Biochemist: The site on small ribosomal subunit protein uS7, from Gammaproteobacteria, mixes charged and nonpolar side chains across loops and helices. How does a nanobody cover the greasy parts without stranding the polar ones?

The target is: MPRRRVVAKREVLPDPKFHNIGLAKFINVIMKDGKKSVAEKITYGALDSVANSKGTDGLEAFQKAIENISPMVEVKSRRVGGATYQVPVEVRPERRIALAMRWLVEASRKRGEKSMGMRLAGEIADAFENKGTAVKKKEDTHRMAEANKAFSHFRF

The starting nanobody is: EVQLQASGGGLVQPGGSLRLSCAASGINISDYVVSWYRQAPGKQREVVATITRGGKTYYQDSVEGRFTISRDMAKNTVYLQMNSLKPEDTAVYFCNAQHEDLPFEGYWGQGTQVTVSS

Here is the predicted structure of the unmutated complex.
Amino acid sequence: MPRRRVVAKREVLPDPKFHNIGLAKFINVIMKDGKKSVAEKITYGALDSVANSKGTDGLEAFQKAIENISPMVEVKSRRVGGATYQVPVEVRPERRIALAMRWLVEASRKRGEKSMGMRLAGEIADAFENKGTAVKKKEDTHRMAEANKAFSHFRF
Amino acid sequence: EVQLQASGGGLVQPGGSLRLSCAASGINISDYVVSWYRQAPGKQREVVATITRGGKTYYQDSVEGRFTISRDMAKNTVYLQMNSLKPEDTAVYFCNAQHEDLPFEGYWGQGTQVTVSS
């Protein structure tokens, strides 16, 4: 295999409200134009809304939502003998969480509610119930991997 | 089983020094972001100092220059050297370790009491 460039990891401190690195990473994912305080307000407001509507701790609801969105397998394109195949591969644990956060933000932004805070809250609440667009992205990703399981030995 | 054992608290006079220790078992602290928190009576728990996986340190403004966070990888232990202690530093101190790559994996130590009074 060709050597991949190793990108230096950005150090992430726990967030100021929940003291959680996972939430701090999510705030960085949802942030636009370096506006961290706006991203924090959106995120904390969404967690408060979900906590009120679900009667649970907001951080726990967020963690469950991320778990429900996190994929175990995905497909990658591989060229073998002049043909290209979609090859199922296991997703590394840290990438599972990164994909889940990205899909949560993308799904939230496509919702119809008036503010990003309300859109994020709705998607988290849906994902907490194992529903919604981000969970469907996970399910579709798993379905694609299953449909291509005959090519699993091309991973090597 | 993962454990964080915080120790080194006690009673000191203003201007005194203490060294807190957070000894870890069941994890390797080199994979974790380790922080010291404190909680005074009737107040919320607040971050005091953090050491990242890469060894970079961060301090709350009120303790910068007086407190030093450090680690000993061979002993799997994080320290908080507290100098020039003030009555305002009186609190229960806790250590916390969070995995940088698995960010919902985290652990809290038991508290150790620091009391600064004449």

Structural biologist: Every structure and outcome here comes from prediction rather than measured affinity. Numbering runs sequentially along each chain, with no antibody scheme. Initially, the binder's CDR2 lies against target loop residues Glu11 and Leu13, while CDR3 reaches the target's helices around Ile21, Ile66 and Pro93.

Biochemist: Is p.Leu102Met, in CDR3, expected to keep, gain or lose binding?

Structural biologist: Likely to keep it. Methionine rests on target Pro93 just as leucine does. Binder Arg45 adds a backbone hydrogen bond to target His19, without evident benefit. The starting design remains the current lead.

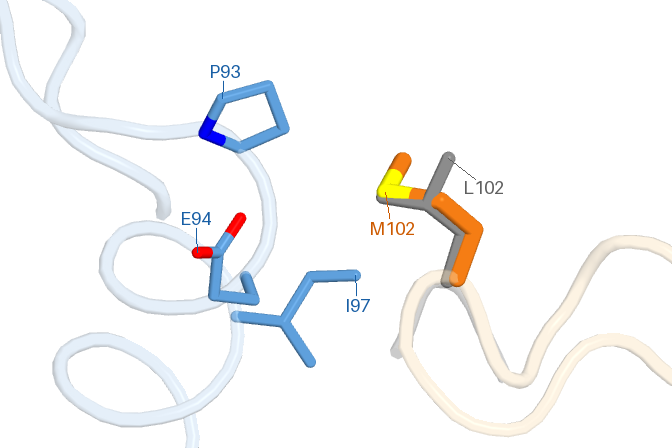
The p.Leu102Met edit near target Pro93, Glu94 and Ile97, with the old side chain gray, the new one orange and target residues blue. Throughout, dashed lines are the polar contacts of just the one model drawn; the text follows the consensus of the predictions, so the two can differ.

Biochemist: Does p.Gly55Leu, in CDR2, improve on the current lead?

Structural biologist: No, it's predicted to be on par. Neither residue makes lasting contact with the target, so the added bulk has nothing to cover.

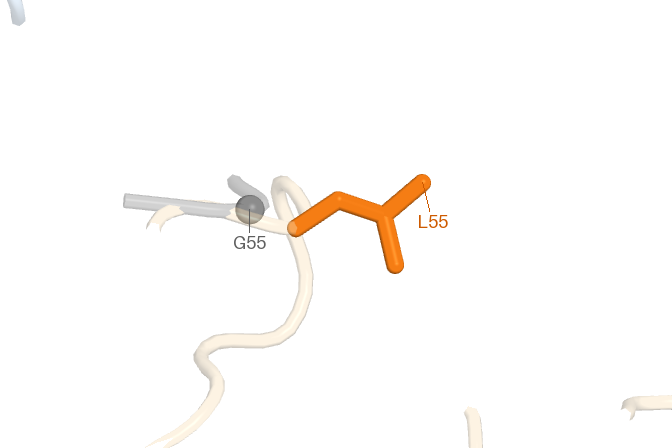
The p.Gly55Leu edit, with no target residue near enough to draw.

Biochemist: Does binding rise with p.Arg53Gly, p.Leu102Thr and p.Phe104Ile together?

Structural biologist: No, predicted binding falls sharply. Before the edits, binder Arg53 has no stable contact, Leu102 touches target Pro93, and Phe104 nestles among target Gly22, Phe62, Gln63, Ile66 and Met101. Afterward, the binder cannot be placed reliably. Disturbing that nonpolar cluster could matter, but this candidate cannot separate the edits.

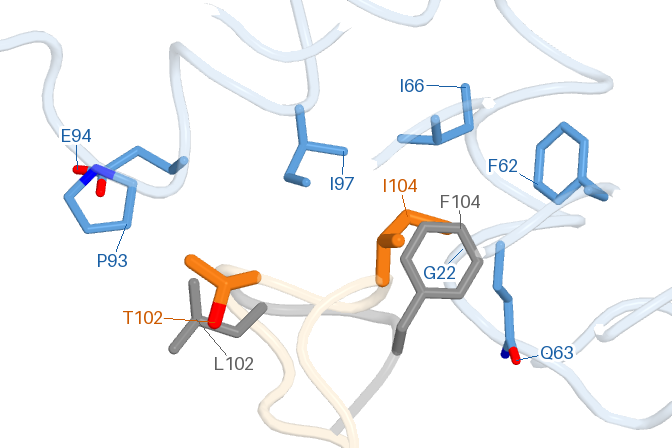
The p.Phe104Ile and p.Leu102Thr edits near target Phe62, Ile66 and Pro93.

Biochemist: Your call on p.Glu100Tyr in CDR3: keep, cut or indifferent?

Structural biologist: Keep; predicted binding improves, and this becomes the current lead. Glutamate offers only a backbone hydrogen bond to target Lys25. Tyrosine retains it, lies against target Glu11, Val12, Ile21 and Lys25, and hydrogen-bonds to the Val12 backbone. Binder Arg53 also gains a salt bridge with target Glu11. A broad ring with a polar tip seems to suit this mixed surface.

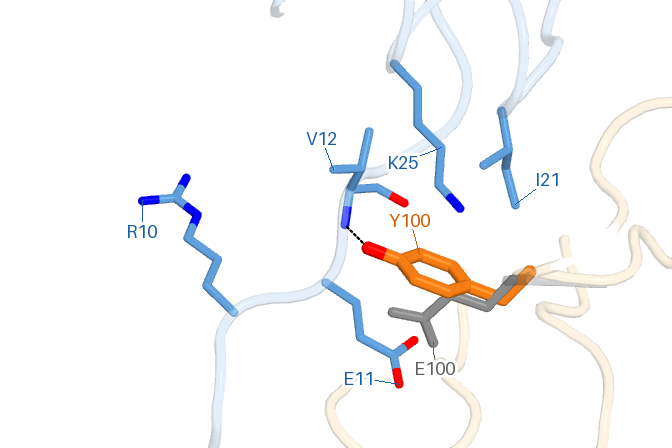
The p.Glu100Tyr edit near target Glu11, Val12, Ile21 and Lys25.

Biochemist: What should I expect from p.Gly54Leu, in CDR2?

Structural biologist: Binding is likely to hold steady. Glycine only grazes target Glu11, whereas leucine leans on it and forms a backbone hydrogen bond. Binder Arg53 stops packing there, however, so this may be an even trade. The current lead stays.

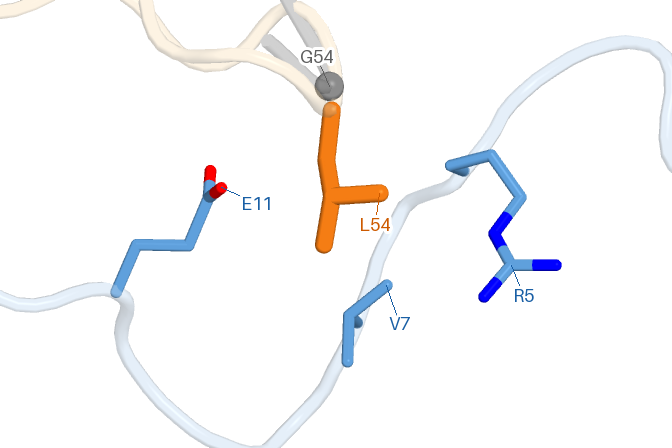
The p.Gly54Leu edit near target Arg5, Val7 and Glu11.

Biochemist: Is p.Tyr58Met, also in CDR2, an improvement?

Structural biologist: Yes, a predicted improvement, and we carry it forward. Tyrosine sits against target Leu13, while methionine merely brushes Leu13 and Pro14, so its own contacts don't explain the gain. Binder Val47 and Thr50 now meet target His19, Thr50 through a hydrogen bond. Perhaps the slimmer, flexible side chain lets them settle closer.

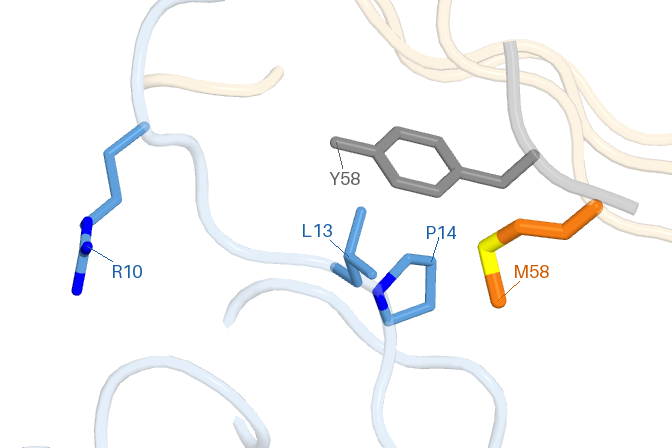
The p.Tyr58Met edit near target Arg10, Leu13 and Pro14.

Biochemist: Does binding rise after p.Gly54Ser?

Structural biologist: No, it stays flat in the prediction. In the current lead, glycine already hydrogen-bonds to target Glu11 through its backbone. Serine bonds to the same partner, apparently adding nothing.

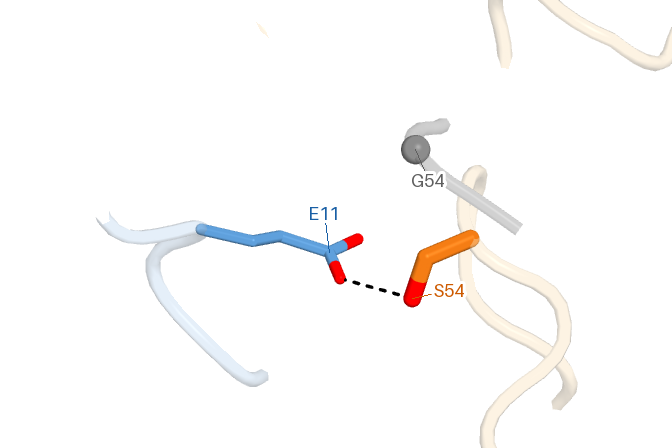
The p.Gly54Ser edit beside target Glu11.

Biochemist: Would you keep or cut p.Tyr100Pro?

Structural biologist: Cut; modelled binding is far worse. The backbone hydrogen bond to target Lys25 survives, but the tyrosine's packing and its bond to target Val12 vanish. Proline's small ring presumably cannot reach across that surface.

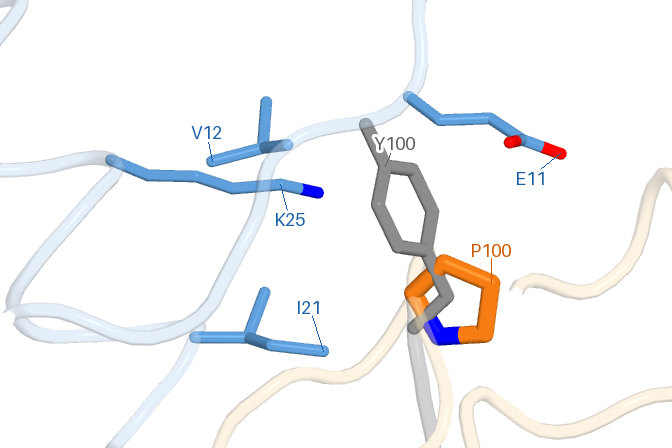
The p.Tyr100Pro edit near target Glu11, Val12, Ile21 and Lys25.

Biochemist: Is p.Val33Thr, in CDR1, expected to gain or lose binding?

Structural biologist: Likely to lose it. Both residues touch target Ile21, but threonine replaces a methyl with a hydroxyl, and binder Tyr100 lets go of target Glu11 and Val12. A new salt bridge from binder Asp101 to target Lys25 doesn't compensate. I infer that nonpolar valine helps seat the tyrosine.

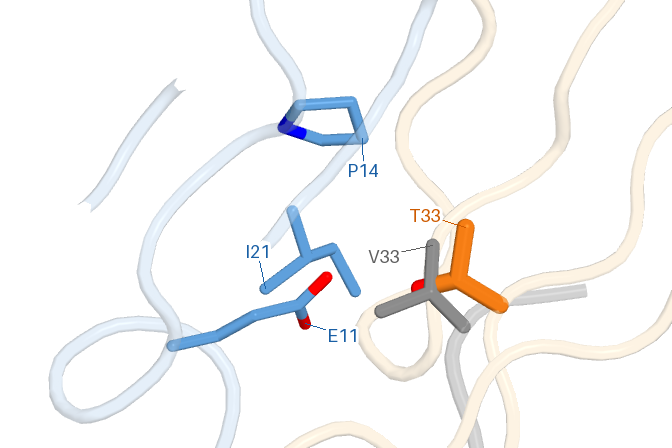
The p.Val33Thr edit near target Glu11, Pro14 and Ile21.

Biochemist: Does p.Gly54Arg beat the current lead?

Structural biologist: No, the prediction puts them level. In place of glycine's backbone bond, arginine makes a salt bridge with target Glu11 and a hydrogen bond to the backbone of target Lys9. The cost of desolvating and ordering a long, charged side chain may cancel the benefit.

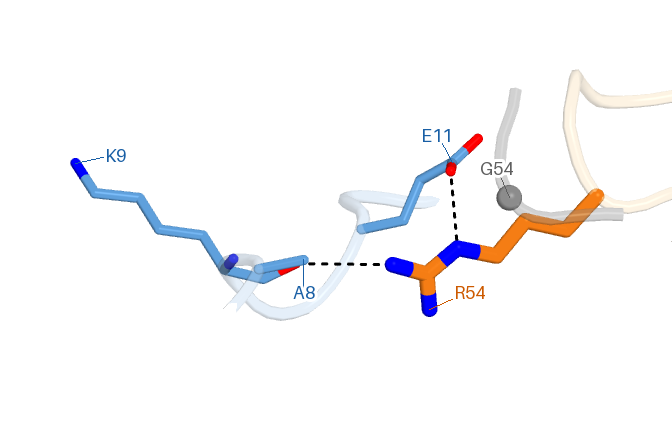
The p.Gly54Arg edit near target Ala8, Lys9 and Glu11.

Biochemist: Does binding go up with p.Gln98Ile, in CDR3?

Structural biologist: No, computed binding is flat. Glutamine hydrogen-bonds to the backbone of target His19 and Ile21. Isoleucine packs against Ile21 instead, and binder Pro103 picks up target Ile97. Nonpolar contact seems to substitute for the bonds. Glutamine stays.

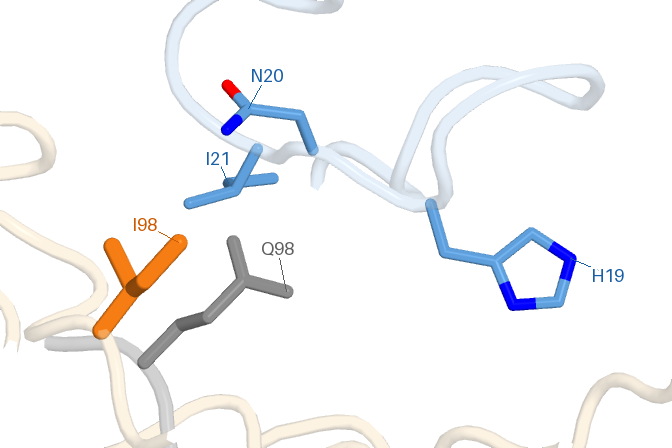
The p.Gln98Ile edit near target His19, Asn20 and Ile21.

Biochemist: Keep, cut or indifferent on p.Tyr100Glu?

Structural biologist: Cut; predicted binding drops steeply. Glutamate only skims target Val12, Ile21 and Lys25, and tyrosine's hydrogen bonds are gone. It lacks the ring's flat surface, and its charge is probably unwelcome near target Glu11.

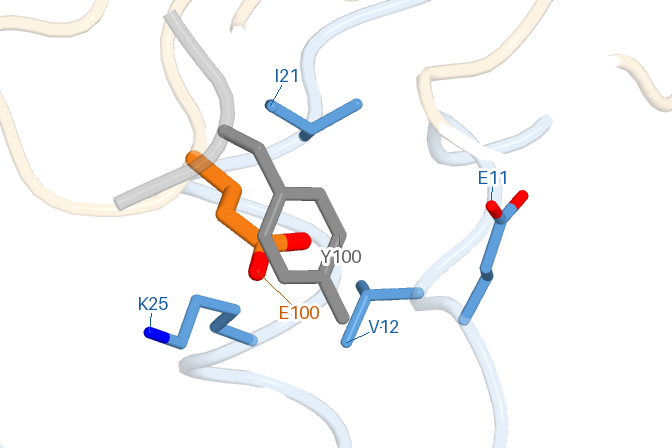
The p.Tyr100Glu edit near target Glu11, Val12, Ile21 and Lys25.

Biochemist: What is expected when p.Ser30Arg in CDR1 joins p.Phe104Leu and p.Gly106Tyr in CDR3?

Structural biologist: Likely a gain in binding, and this candidate becomes the current lead. Binder position 30 stays clear of the target either way. Leucine keeps phenylalanine's contacts with target Gln63 and Ile66 but trades Gly22, Phe62 and Met101 for Glu67 and Ile97. Tyrosine packs against and hydrogen-bonds to target Gln63, where glycine makes no lasting contact. Binder Tyr37 and Gln98 also gain hydrogen bonds, to target Phe18 and Asn20 respectively. Better coverage of the helices is a plausible cause, but no single edit can take the credit.

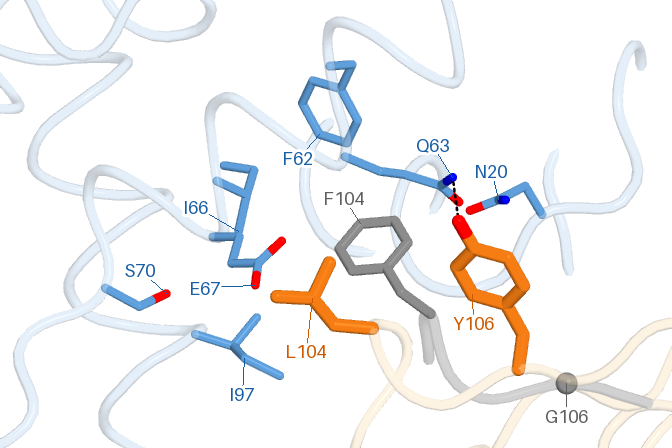
The p.Phe104Leu and p.Gly106Tyr edits near target Gln63, Ile66, Glu67 and Ile97.

Biochemist: In this new background, is p.Tyr100Glu an improvement?

Structural biologist: No, it's predicted to be a large step backward. Glutamate keeps only the backbone bond to target Lys25, giving up Glu11, Val12 and Ile21, and binder Arg53 loses its backbone bond to target Glu11. Binder Asp101 pairs with target Lys9, but that apparently cannot replace the ring.

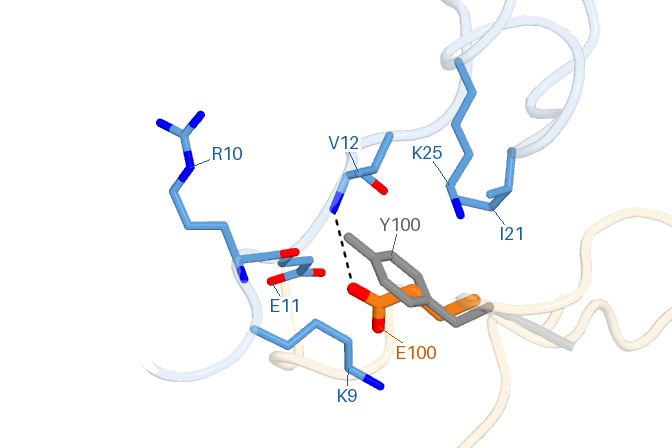
The p.Tyr100Glu edit near target Lys9, Glu11, Val12 and Ile21.

Biochemist: Does binding rise after p.Leu102Asn?

Structural biologist: No, modelled binding stays about the same. Leucine rests on target Pro93 and Glu94, while asparagine just grazes Pro93 and Ile97. Packing here seems to contribute little.

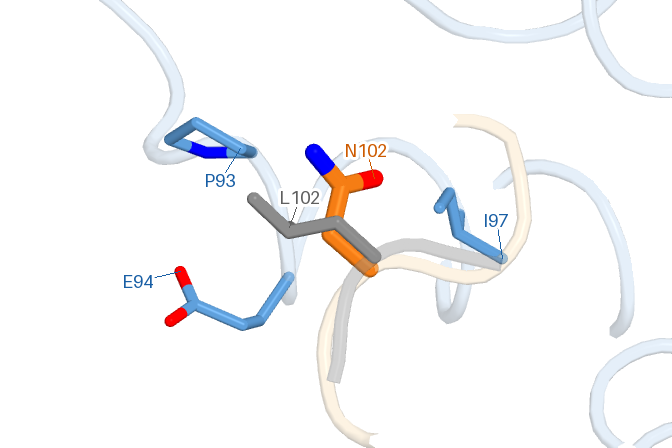
The p.Leu102Asn edit near target Pro93, Glu94 and Ile97.

Biochemist: What's your call on p.Pro103Tyr, in CDR3?

Structural biologist: Cut; predicted binding is much weaker. Tyrosine keeps proline's contacts with target Ile21, Gly22 and Ile97 and adds Met101. Yet binder Gln98 loses its hold on target Asn20 and Ile21, and binder Tyr106 loses its hydrogen bond to target Gln63. Extra bulk, or the loss of proline's rigidity, probably displaces the loop.

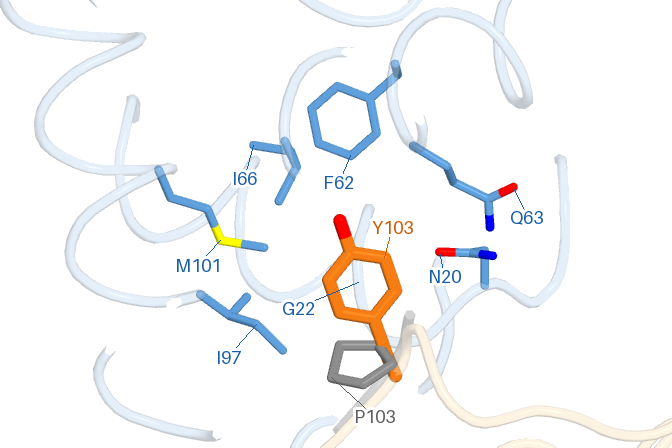
The p.Pro103Tyr edit near target Gly22, Ile66, Ile97 and Met101.

Biochemist: Is p.Leu102Thr alone expected to keep, gain or lose binding?

Structural biologist: Likely to keep it, so the current lead stands. Threonine retains leucine's contacts with target Pro93 and Glu94 and adds Ile97. This suggests it wasn't the main problem in the earlier triple edit, though the background differs.

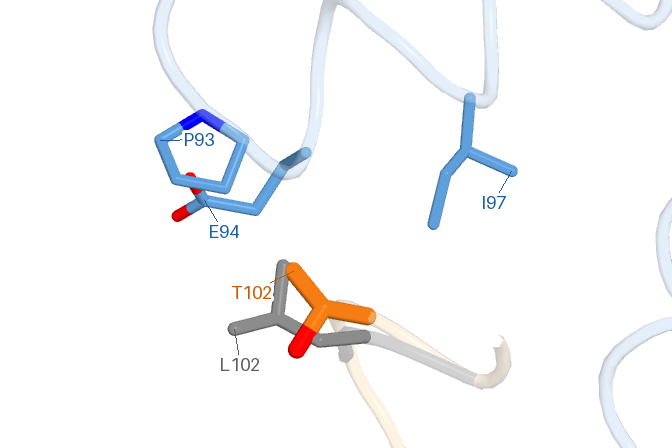
The p.Leu102Thr edit near target Pro93, Glu94 and Ile97.

Biochemist: Which design comes out best overall?

Structural biologist: The one carrying p.Glu100Tyr, p.Tyr58Met, p.Ser30Arg, p.Phe104Leu and p.Gly106Tyr. It is predicted to bind far better than the starting nanobody, with a confidently modelled interface.

Its sequence is: EVQLQASGGGLVQPGGSLRLSCAASGINIRDYVVSWYRQAPGKQREVVATITRGGKTMYQDSVEGRFTISRDMAKNTVYLQMNSLKPEDTAVYFCNAQHYDLPLEYYWGQGTQVTVSS

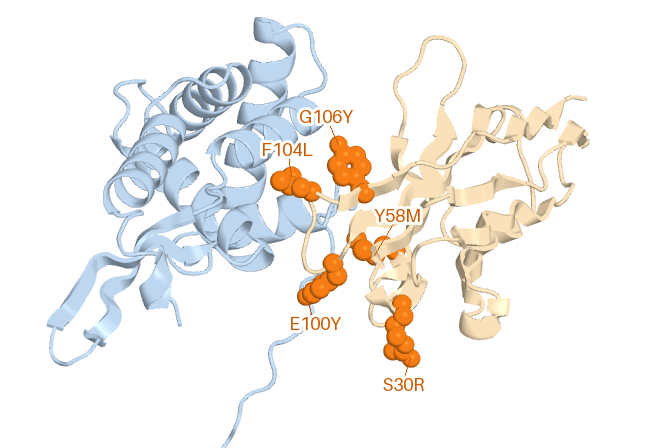
The final complex, with the target pale blue, the binder pale orange and side chains that differ from the start as orange spheres.

Biochemist: So what does this target want from a binder?

Structural biologist: The predictions favor tyrosine at binder position 100, spanning target Glu11, Val12 and Ile21 and bonding to the Val12 backbone. Target Ile21 also suits compact, nonpolar partners, namely binder Val33 and Pro103. Methionine is preferred over tyrosine at binder position 58, with neighboring Val47 and Thr50 meeting target His19. Along the target helix bearing Gln63 and Ile66, nonpolar Leu104 and hydrogen-bonding Tyr106 on the binder are favored as part of a set with Arg30.

Binder positions 54, 55, 98 and 102 tolerate the individual edits tried, and extra contacts there bring no predicted gain. In the binder, the predictions argue against glutamate or proline at 100, threonine at 33, tyrosine at 103, and the combination of Gly53, Thr102 and Ile104.